# Reading an Interface Change by Change: A Nanobody Against a Phage Plug Domain Protein

One aspartate gives this site its character. It lies on a strand near the end of the target chain, a negative charge among tyrosines, an isoleucine and a threonine, and a binder must decide what to set against it. The target was the cyanophage baseplate Pam3 plug gp18 domain-containing protein from Carnobacteriaceae, possibly only one domain of it. The binder was a nanobody, numbered sequentially along the chain shown.

Target sequence: MKYNSYISFSAEEIPVKFEVKLGNDIFVLGINHNREFNFLTVDLFDVNKNSIVLGEKLLLRQPLFEGLVDSRLPAPTIIPYDNSNMEQRATILNICKTVFLYIDDGGV

Starting binder sequence: QVQLQESGGGLVQAGSSLRLACAATGSLDSFYRVGWYRQAPGKQRGMVAIIRRGGSAYYADSVKGRFTISRDNAKNTVYLQMNSLKPEDTATYYCHAKAIDDGGSEPSFADYWGQGTQVTVSS

Computed backbone of the complex, before any changes:
């Protein structure tokens, strides 16, 4: 079993923005909450805060930014994953408790 | 069981082109990342190019503008088009794929490697 790293942030502060190092580059992630349907979204910005992706929905076991073709995307893969094996969706109540944003660094 | 088979290597003169192919058993859609790595004798294995399932590609600085990675999902094959080859590109080229394997309390990031294909570029 591999030990995997994940992105650490404070769920209680959502909507939140924070810097994160992904590969050799620094990005800004924004985590937001859709209160009506209780799901989370991610915004991605470069280090100068120019937007790259807005409103990417967090879905369990679906790599972020999977369907996009953009050279500004980070090289590591970010995957929302439920470590309890009991959650059906990522929500404001389970993020950073049983659901985490895991990082797979493919050597870039 | 996942298997990756490389082809297209050979001996060529500097300035020539080669196209490597990596055929996978099963569907390429099971891999969120596929790539090419290379290793010359006495050197560490290094990333050459990677491509996400959605098509985003990343390249080592030494090959940018000369190499192009692409995927053909219908053929379950990833290609590396290598143009303007240099003697420094001489290496064994390995196909690499990543998937999320067996679940549990943490994701298992499974790695699959081909056996490699030799590319030799003479001056």
């Amino acid at each position: 079993m591999k030990y995997n790293s994940y992105i650490s942030f404070s769920a209680e502060e959502i909507p939140v923005k924070f810097e994160v190092k992904l590969g050799n580059d620094i990005f800004v992630l924004g985590i937001n909450h859709n209160r009506e349907f209780n799901f989370l979204t991610v915004d991605l910005f470069d280090v100068n805060k120019n937007s790259i992706v807005l409103g990417e929905k967090l879905l369990l076991r679906q790599p972020l930014f999977e369907g996009l073709v953009d050279s500004r995307l980070p090289a590591p893969t970010i995957i929302p994953y439920d470590n309890s094996n009991m959650e059906q969706r990522a929500t404001i109540l389970n993020i950073c408790k049983t659901v985490f944003l895991y990082i797979d660094d493919g050597g870039v | 069981q996942v298997q990756l088979q490389e082809s297209g290597g050979g001996l060529v003169q500097a300035g020539s082109s080669l196209r490597l192919a990596c055929a996978a058993t099963g569907s390429l859609d099971s891999f969120y990342r596929v790539g090419w790595y290379r290793q010359a004798p006495g050197k560490q294995r290094g990333m050459v190019a990677i491509i996400r399932r959605g098509g985003s590609a990343y390249y080592a600085d030494s090959v940018k503008g000369r190499f192009t990675i692409s995927r053909d999902n219908a053929k379950n094959t990833v290609y590396l088009q290598m143009n303007s080859l240099k003697p420094e590109d001489t290496a064994t080229y390995y196909c690499h794929a990543k998937a999320i394997d067996d679940g549990g309390s943490e994701p298992s990031f499974a790695d699959y490697w081909g056996q490699g294909t030799q590319v030799t570029v003479s001056s």

The aspartate is target Asp104. In the starting model, binder Lys98 formed a salt bridge with it and binder Tyr32 a hydrogen bond. Elsewhere, binder Arg53 paired with target Glu66, while binder Arg52 and Tyr58 reached the target's proline-rich loop, Leu73 to Pro76. All structures here were predicted, and each effect was judged by comparing a structure prediction model's interface scores; nothing was measured. Each design altered the running best, which was replaced only when a change was predicted to improve it.

## Proline 107 to leucine

The first design, proline 107 to leucine, was annotated as affinity-preserving by prediction, so the starting binder remained the running best. Pro107, in CDR3, had packed against target Tyr81 and Tyr102, with its backbone hydrogen-bonded to Asn4. Leu107 packed against Tyr3 and Tyr81 instead, and its backbone bonded to Tyr81. One greasy side chain had replaced another, which may be why little changed.

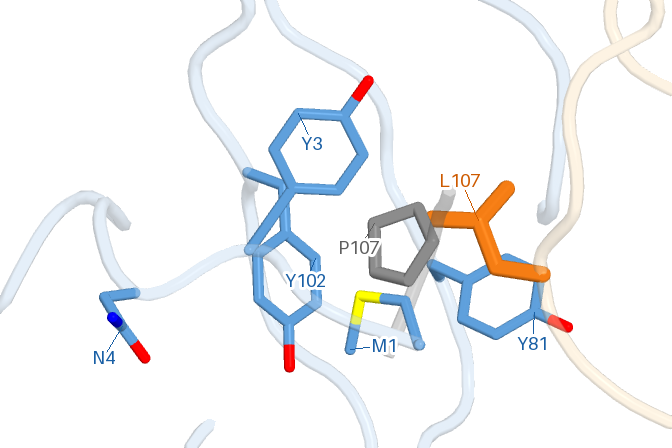
Close-up of proline 107 to leucine, with the old side chain gray, the new one orange, and target residues Met1, Tyr3, Asn4, Tyr81 and Tyr102 blue. Each close-up shows one of several predicted models, with close polar atoms joined by dashes; only those that persist from model to model count as bonds in the text.

## Lysine 98 to methionine

When lysine 98 to methionine was introduced into the running best, binding to the target was predicted to be weakened, and the change was dropped. Lys98, in CDR3, had packed against target Asp104 and formed a salt bridge with it. Met98 could not be placed with confidence. Methionine is long but uncharged, so the loss of charge pairing is a likely reason.

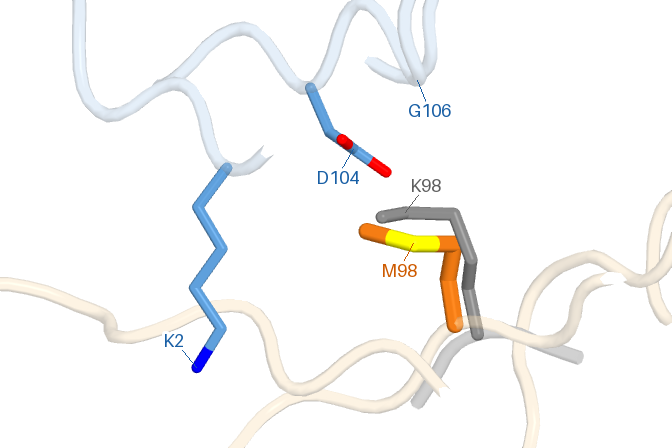
Close-up of lysine 98 to methionine, with target residues Lys2, Asp104 and Gly106.

## Lysine 98 to glutamine

Put simply, lysine 98 to glutamine was predicted to make this binder stick to the target less tightly, and the running best stood. The salt bridge with target Asp104 was lost again, and Gln98 had no dependable position. Glutamine is polar but neutral, which suggests that polarity alone did not replace the positive charge.

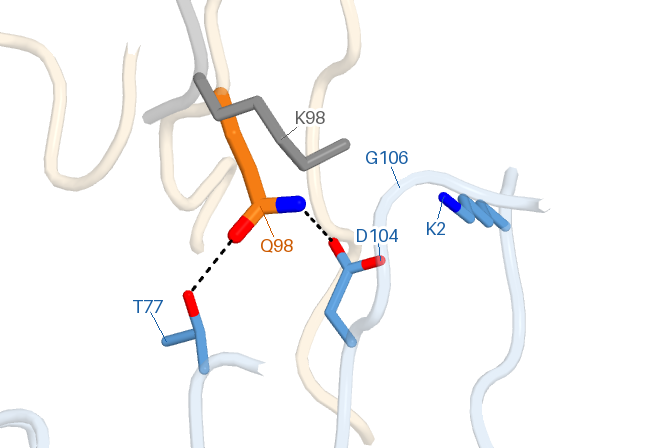
Close-up of lysine 98 to glutamine, with target residues Lys2, Thr77, Asp104 and Gly106.

## Tyrosine 58 to phenylalanine

Tyrosine 58 to phenylalanine was annotated as affinity-enhancing by prediction, a plain gain, and became the running best. Tyr58, in CDR2, had packed against target Leu73, Pro74 and Ala75, and its side chain had hydrogen-bonded to the backbone of Leu73 and Pro74. Phe58 gave up those bonds but still packed against Pro74 and Ala75. Perhaps a purely nonpolar ring suited this greasy patch better than one carrying a hydroxyl.

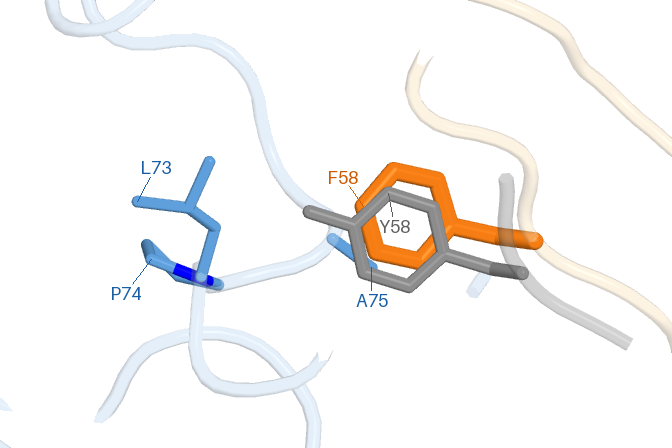
Close-up of tyrosine 58 to phenylalanine, with target residues Leu73, Pro74 and Ala75.

## Lysine 98 to arginine

When lysine 98 to arginine was introduced into the running best, predicted binding to the target was improved by a large margin, and the change was carried forward. Arg98 kept the salt bridge with target Asp104, though the close packing seen with Lys98 was no longer evident. Both side chains are positive, but arginine spreads its charge over a broader group, which may have suited the aspartate. The contacts alone do not account for so large a gain.

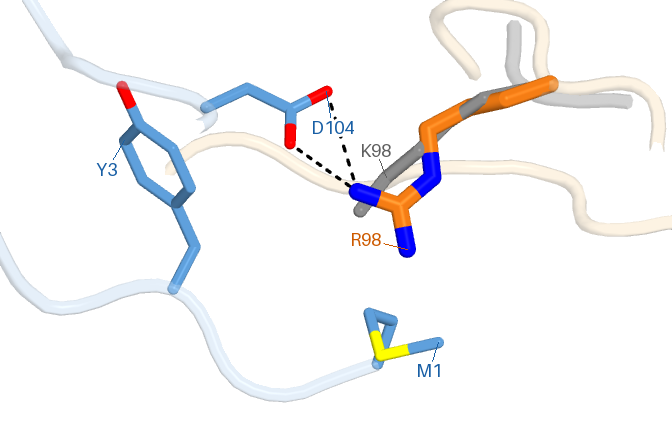
Close-up of lysine 98 to arginine, with target residues Met1, Tyr3 and Asp104.

## Glycine 104 to alanine

Put simply, glycine 104 to alanine was predicted to make this binder stick to the target just as before, and the running best was kept. Gly104, in CDR3, had sat at the margin of target Tyr81, Asp82, Asn83 and Asn85. Ala104 made a backbone hydrogen bond to Tyr81. The added methyl group is small, and it seems to have brought neither a useful contact nor a harmful one.

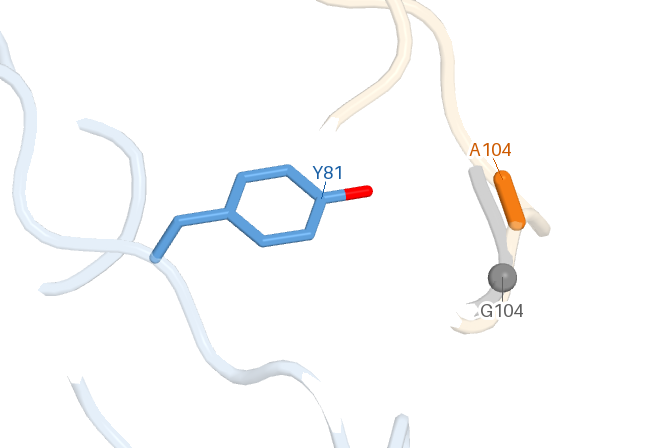
Close-up of glycine 104 to alanine, with target residue Tyr81.

## Serine 56 to glycine with proline 107 to leucine

This pair, serine 56 to glycine and proline 107 to leucine, was annotated as affinity-enhancing by prediction, a plain gain, and became the running best. In CDR2, the Ser56 side chain had hydrogen-bonded to the backbone of target Leu68; Gly56 merely sat near Leu68 and Val69. In CDR3, Pro107 had packed against target Tyr81 and Tyr102, and Leu107 reached Tyr3 as well. The leucine had been neutral alone in the starting binder, but the glycine was never tried alone, so the gain cannot be assigned to either.

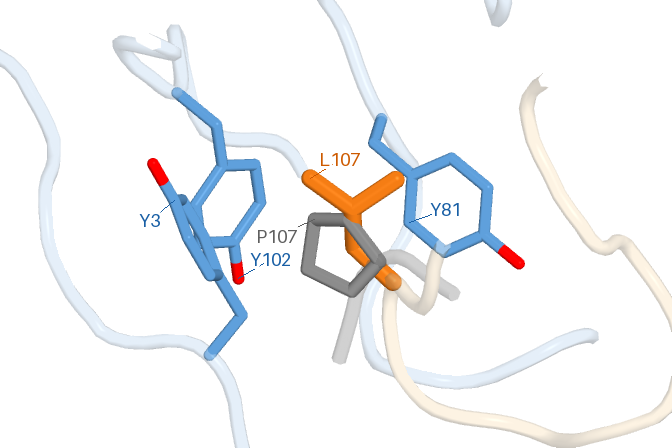
Close-up of proline 107 to leucine, with target residues Tyr3, Tyr81 and Tyr102.

## Aspartate 102 to tyrosine

When aspartate 102 to tyrosine was introduced into the running best, binding to the target was predicted to be severely weakened, and the change was rejected. Binder Asp102, in CDR3, had packed against target Arg61 and formed a salt bridge with it. Tyr102 still packed there and hydrogen-bonded to the arginine's backbone, but it could not offer a negative charge. Losing that charge pairing is the likeliest reason.

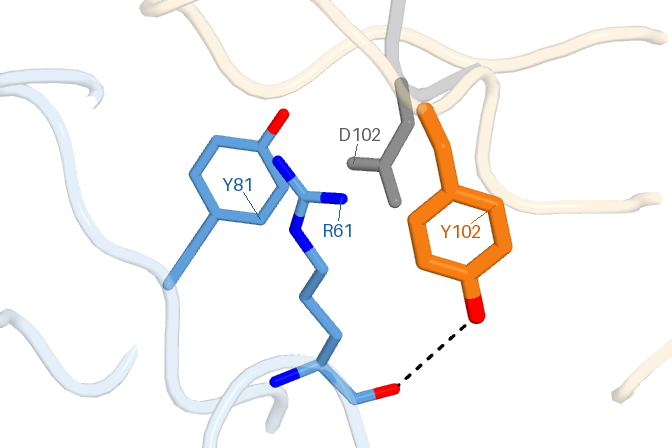
Close-up of aspartate 102 to tyrosine, with target residues Arg61 and Tyr81.

## Arginine 52 to phenylalanine with leucine 107 to methionine

Put simply, arginine 52 to phenylalanine together with leucine 107 to methionine was predicted to make this binder stick to the target far less tightly, and the running best stood. The Arg52 side chain, in CDR2, had hydrogen-bonded to the backbone of target Pro74, Ala75 and Pro76. Phe52 lost all of that and lay only at the edge of Glu66 and Thr77. Met107 still packed against Tyr81 and Tyr102. The contacts point towards position 52, but the two changes were not separated.

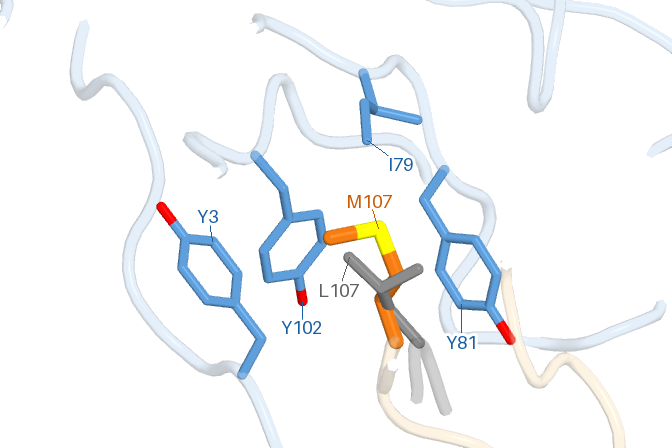
Close-up of leucine 107 to methionine, with target residues Tyr3, Ile79, Tyr81 and Tyr102.

## Alanine 99 to serine

Alanine 99 to serine was annotated as affinity-preserving by prediction, and the running best stayed as it was. Neither Ala99 nor Ser99, in CDR3, had a steady contact with the target. A small change to a side chain that touches nothing would be expected to matter little.

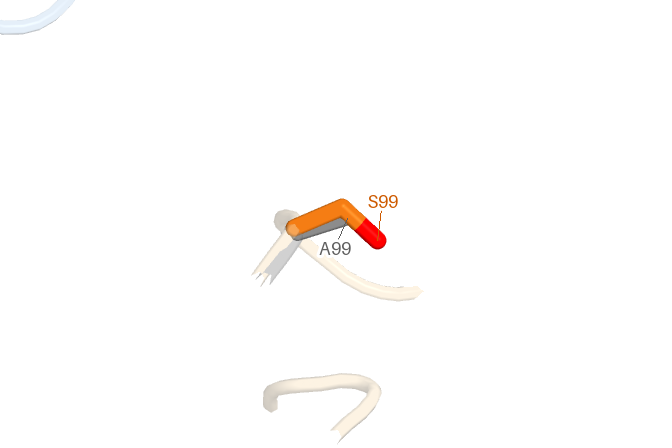
Close-up of alanine 99 to serine, where no target residue is close enough to be drawn.

## Phenylalanine 58 to lysine

When phenylalanine 58 to lysine was introduced into the running best, binding to the target was predicted to be weakened, and the change was not kept. Phe58 had packed against target Leu73, Pro74 and Ala75. Lys58 kept only Ala75 as a packing partner, while its side chain hydrogen-bonded to the backbone of Ser71 and Leu73. Nearby, Arg52 lost its bonds to the proline-rich loop. A charged, flexible chain was probably a poor substitute for an aromatic ring here.

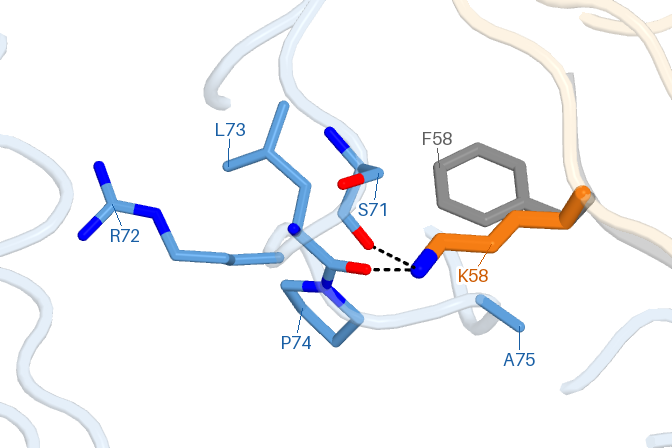
Close-up of phenylalanine 58 to lysine, with target residues Ser71, Arg72, Leu73, Pro74 and Ala75.

## Tyrosine 32 to threonine

Put simply, tyrosine 32 to threonine was predicted to make this binder stick to the target far less tightly, and the running best remained. Tyr32, in CDR1, had packed against target Pro63, Thr77, Ile79 and Asp104, and had hydrogen-bonded to Asp104. Thr32 touched only Thr77. Threonine has a hydroxyl but no ring, so the lost aromatic surface probably mattered.

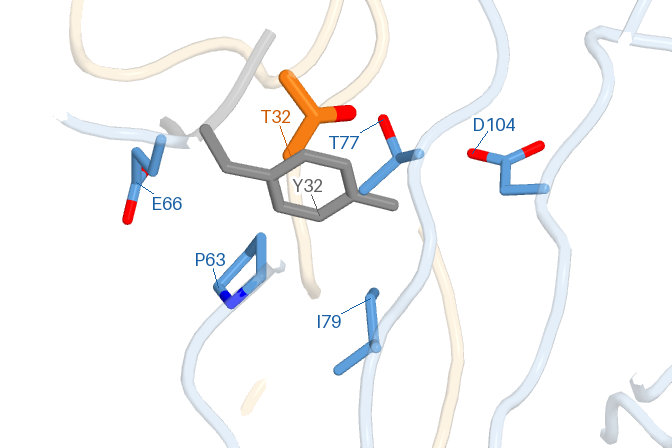
Close-up of tyrosine 32 to threonine, with target residues Pro63, Glu66, Thr77, Ile79 and Asp104.

## Phenylalanine 58 to tyrosine

Phenylalanine 58 to tyrosine was annotated as strongly affinity-lowering by prediction, and the phenylalanine was retained. Tyr58 kept the packing against target Leu73, Pro74 and Ala75 and even added a hydrogen bond to the backbone of Pro74. The contacts therefore do not explain the loss. It did agree in direction with the earlier gain from removing this hydroxyl, which may carry a cost in such nonpolar surroundings.

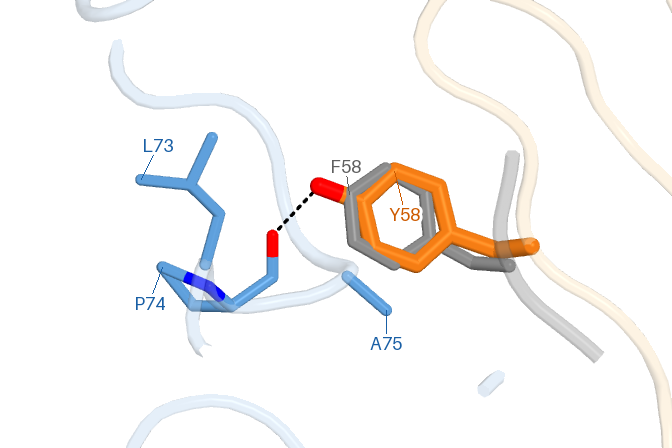
Close-up of phenylalanine 58 to tyrosine, with target residues Leu73, Pro74 and Ala75.

## Arginine 53 to isoleucine with phenylalanine 109 to tryptophan

When arginine 53 to isoleucine and phenylalanine 109 to tryptophan were introduced into the running best, binding to the target was predicted to be severely weakened, and neither was kept. Arg53, in CDR2, had formed a salt bridge with target Glu66; Ile53 packed there without one. Phe109, in CDR3, had packed against Tyr3 and Ile79, whereas Trp109 packed against Met1, Lys2 and Tyr3. The lost charge pair and the displaced ring are both plausible causes, and this design could not tell them apart.

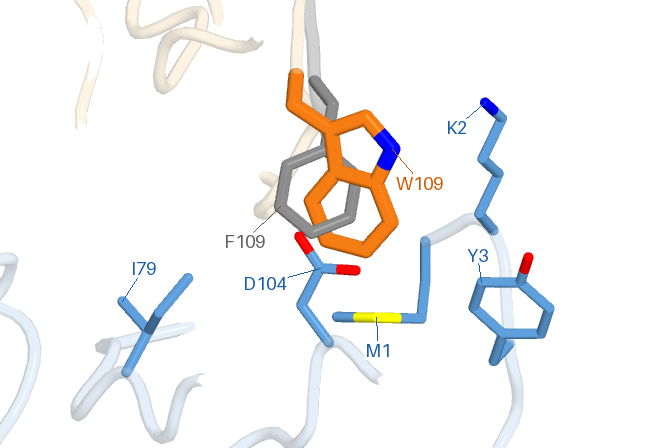
Close-up of phenylalanine 109 to tryptophan, with target residues Met1, Lys2, Tyr3, Ile79 and Asp104.

## Tyrosine 32 to serine

Put simply, tyrosine 32 to serine was predicted to make this binder stick to the target far less tightly, and the running best was unchanged. The packing against target Pro63, Thr77, Ile79 and Asp104 disappeared, as did the hydrogen bond to Asp104, and Ser32 had no reliable position. Like threonine, serine keeps a hydroxyl but lacks the ring, which again suggests that the ring was needed.

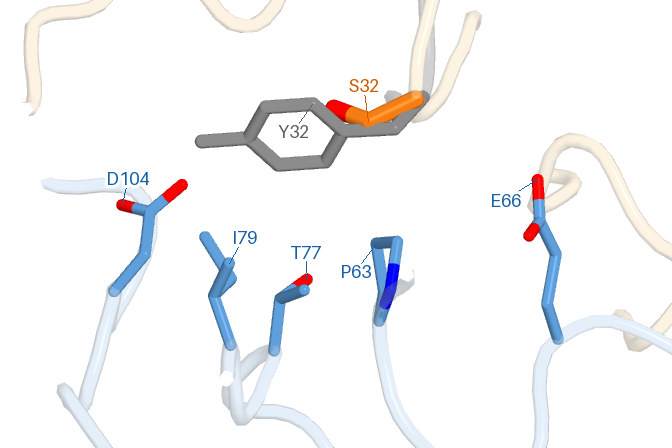
Close-up of tyrosine 32 to serine, with target residues Pro63, Glu66, Thr77, Ile79 and Asp104.

## Arginine 52 to threonine with arginine 53 to serine

This pair, arginine 52 to threonine and arginine 53 to serine, was annotated as affinity-lowering by prediction, and both arginines stayed. Thr52 gave up the bonds to the backbone of target Pro74, Ala75 and Pro76 and bonded to that of Glu66. Ser53 hydrogen-bonded to Glu66 but could not form a salt bridge. Two short, neutral side chains had replaced two long, positive ones, though the share of each in the loss is unknown.

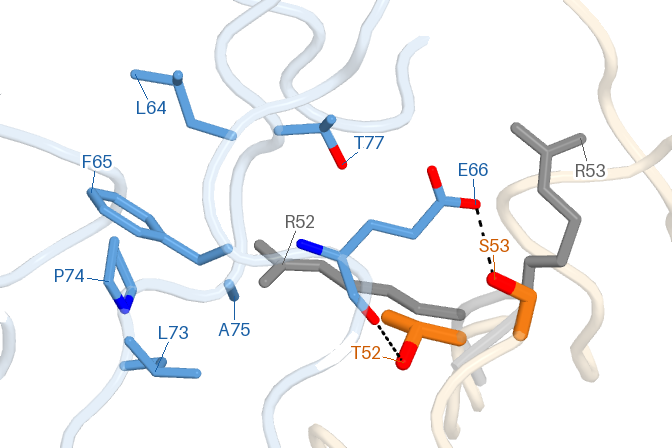
Close-up of arginine 52 to threonine and arginine 53 to serine, with target residues Leu64, Phe65, Glu66, Leu73, Pro74, Ala75 and Thr77.

## The best design and what this target wants

The overall best was the design formed when glycine 56 and leucine 107 joined phenylalanine 58 and arginine 98. It was predicted to bind far better than the starting binder.

Best binder sequence: QVQLQESGGGLVQAGSSLRLACAATGSLDSFYRVGWYRQAPGKQRGMVAIIRRGGGAFYADSVKGRFTISRDNAKNTVYLQMNSLKPEDTATYYCHARAIDDGGSELSFADYWGQGTQVTVSS

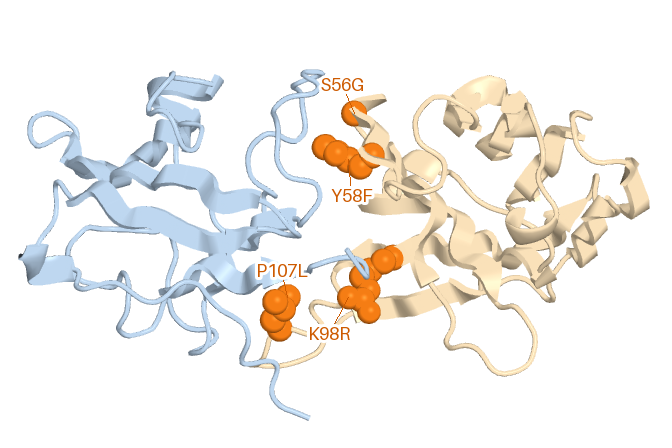
The whole final complex, with the target pale blue, the binder pale orange, and the side chains that differ from the start shown as orange spheres.

The predictions favor a positive charge at binder position 98, facing target Asp104, with arginine well ahead of lysine and neutral side chains worse. They favor a negative charge at binder position 102, facing target Arg61; tyrosine there was costly. Position 32 wants the tyrosine ring, which spans Pro63, Thr77, Ile79 and Asp104, and small hydroxyl side chains should be avoided.

At position 58, against Leu73, Pro74 and Ala75, the predictions favor phenylalanine over both tyrosine and lysine. A hydrogen bond gained there did not guarantee a better result.

Other lessons are less certain. Arg52 and Arg53 look worth keeping, for the proline-rich loop and Glu66 respectively, but they were changed only together or alongside another residue. Phe109 is a sensible default for the same reason. Leucine at 107 was acceptable among the target's tyrosines, but its part in the later gain, like that of glycine 56, remains open. Positions 99 and 104 tolerated the small changes tried and offered little to gain from them.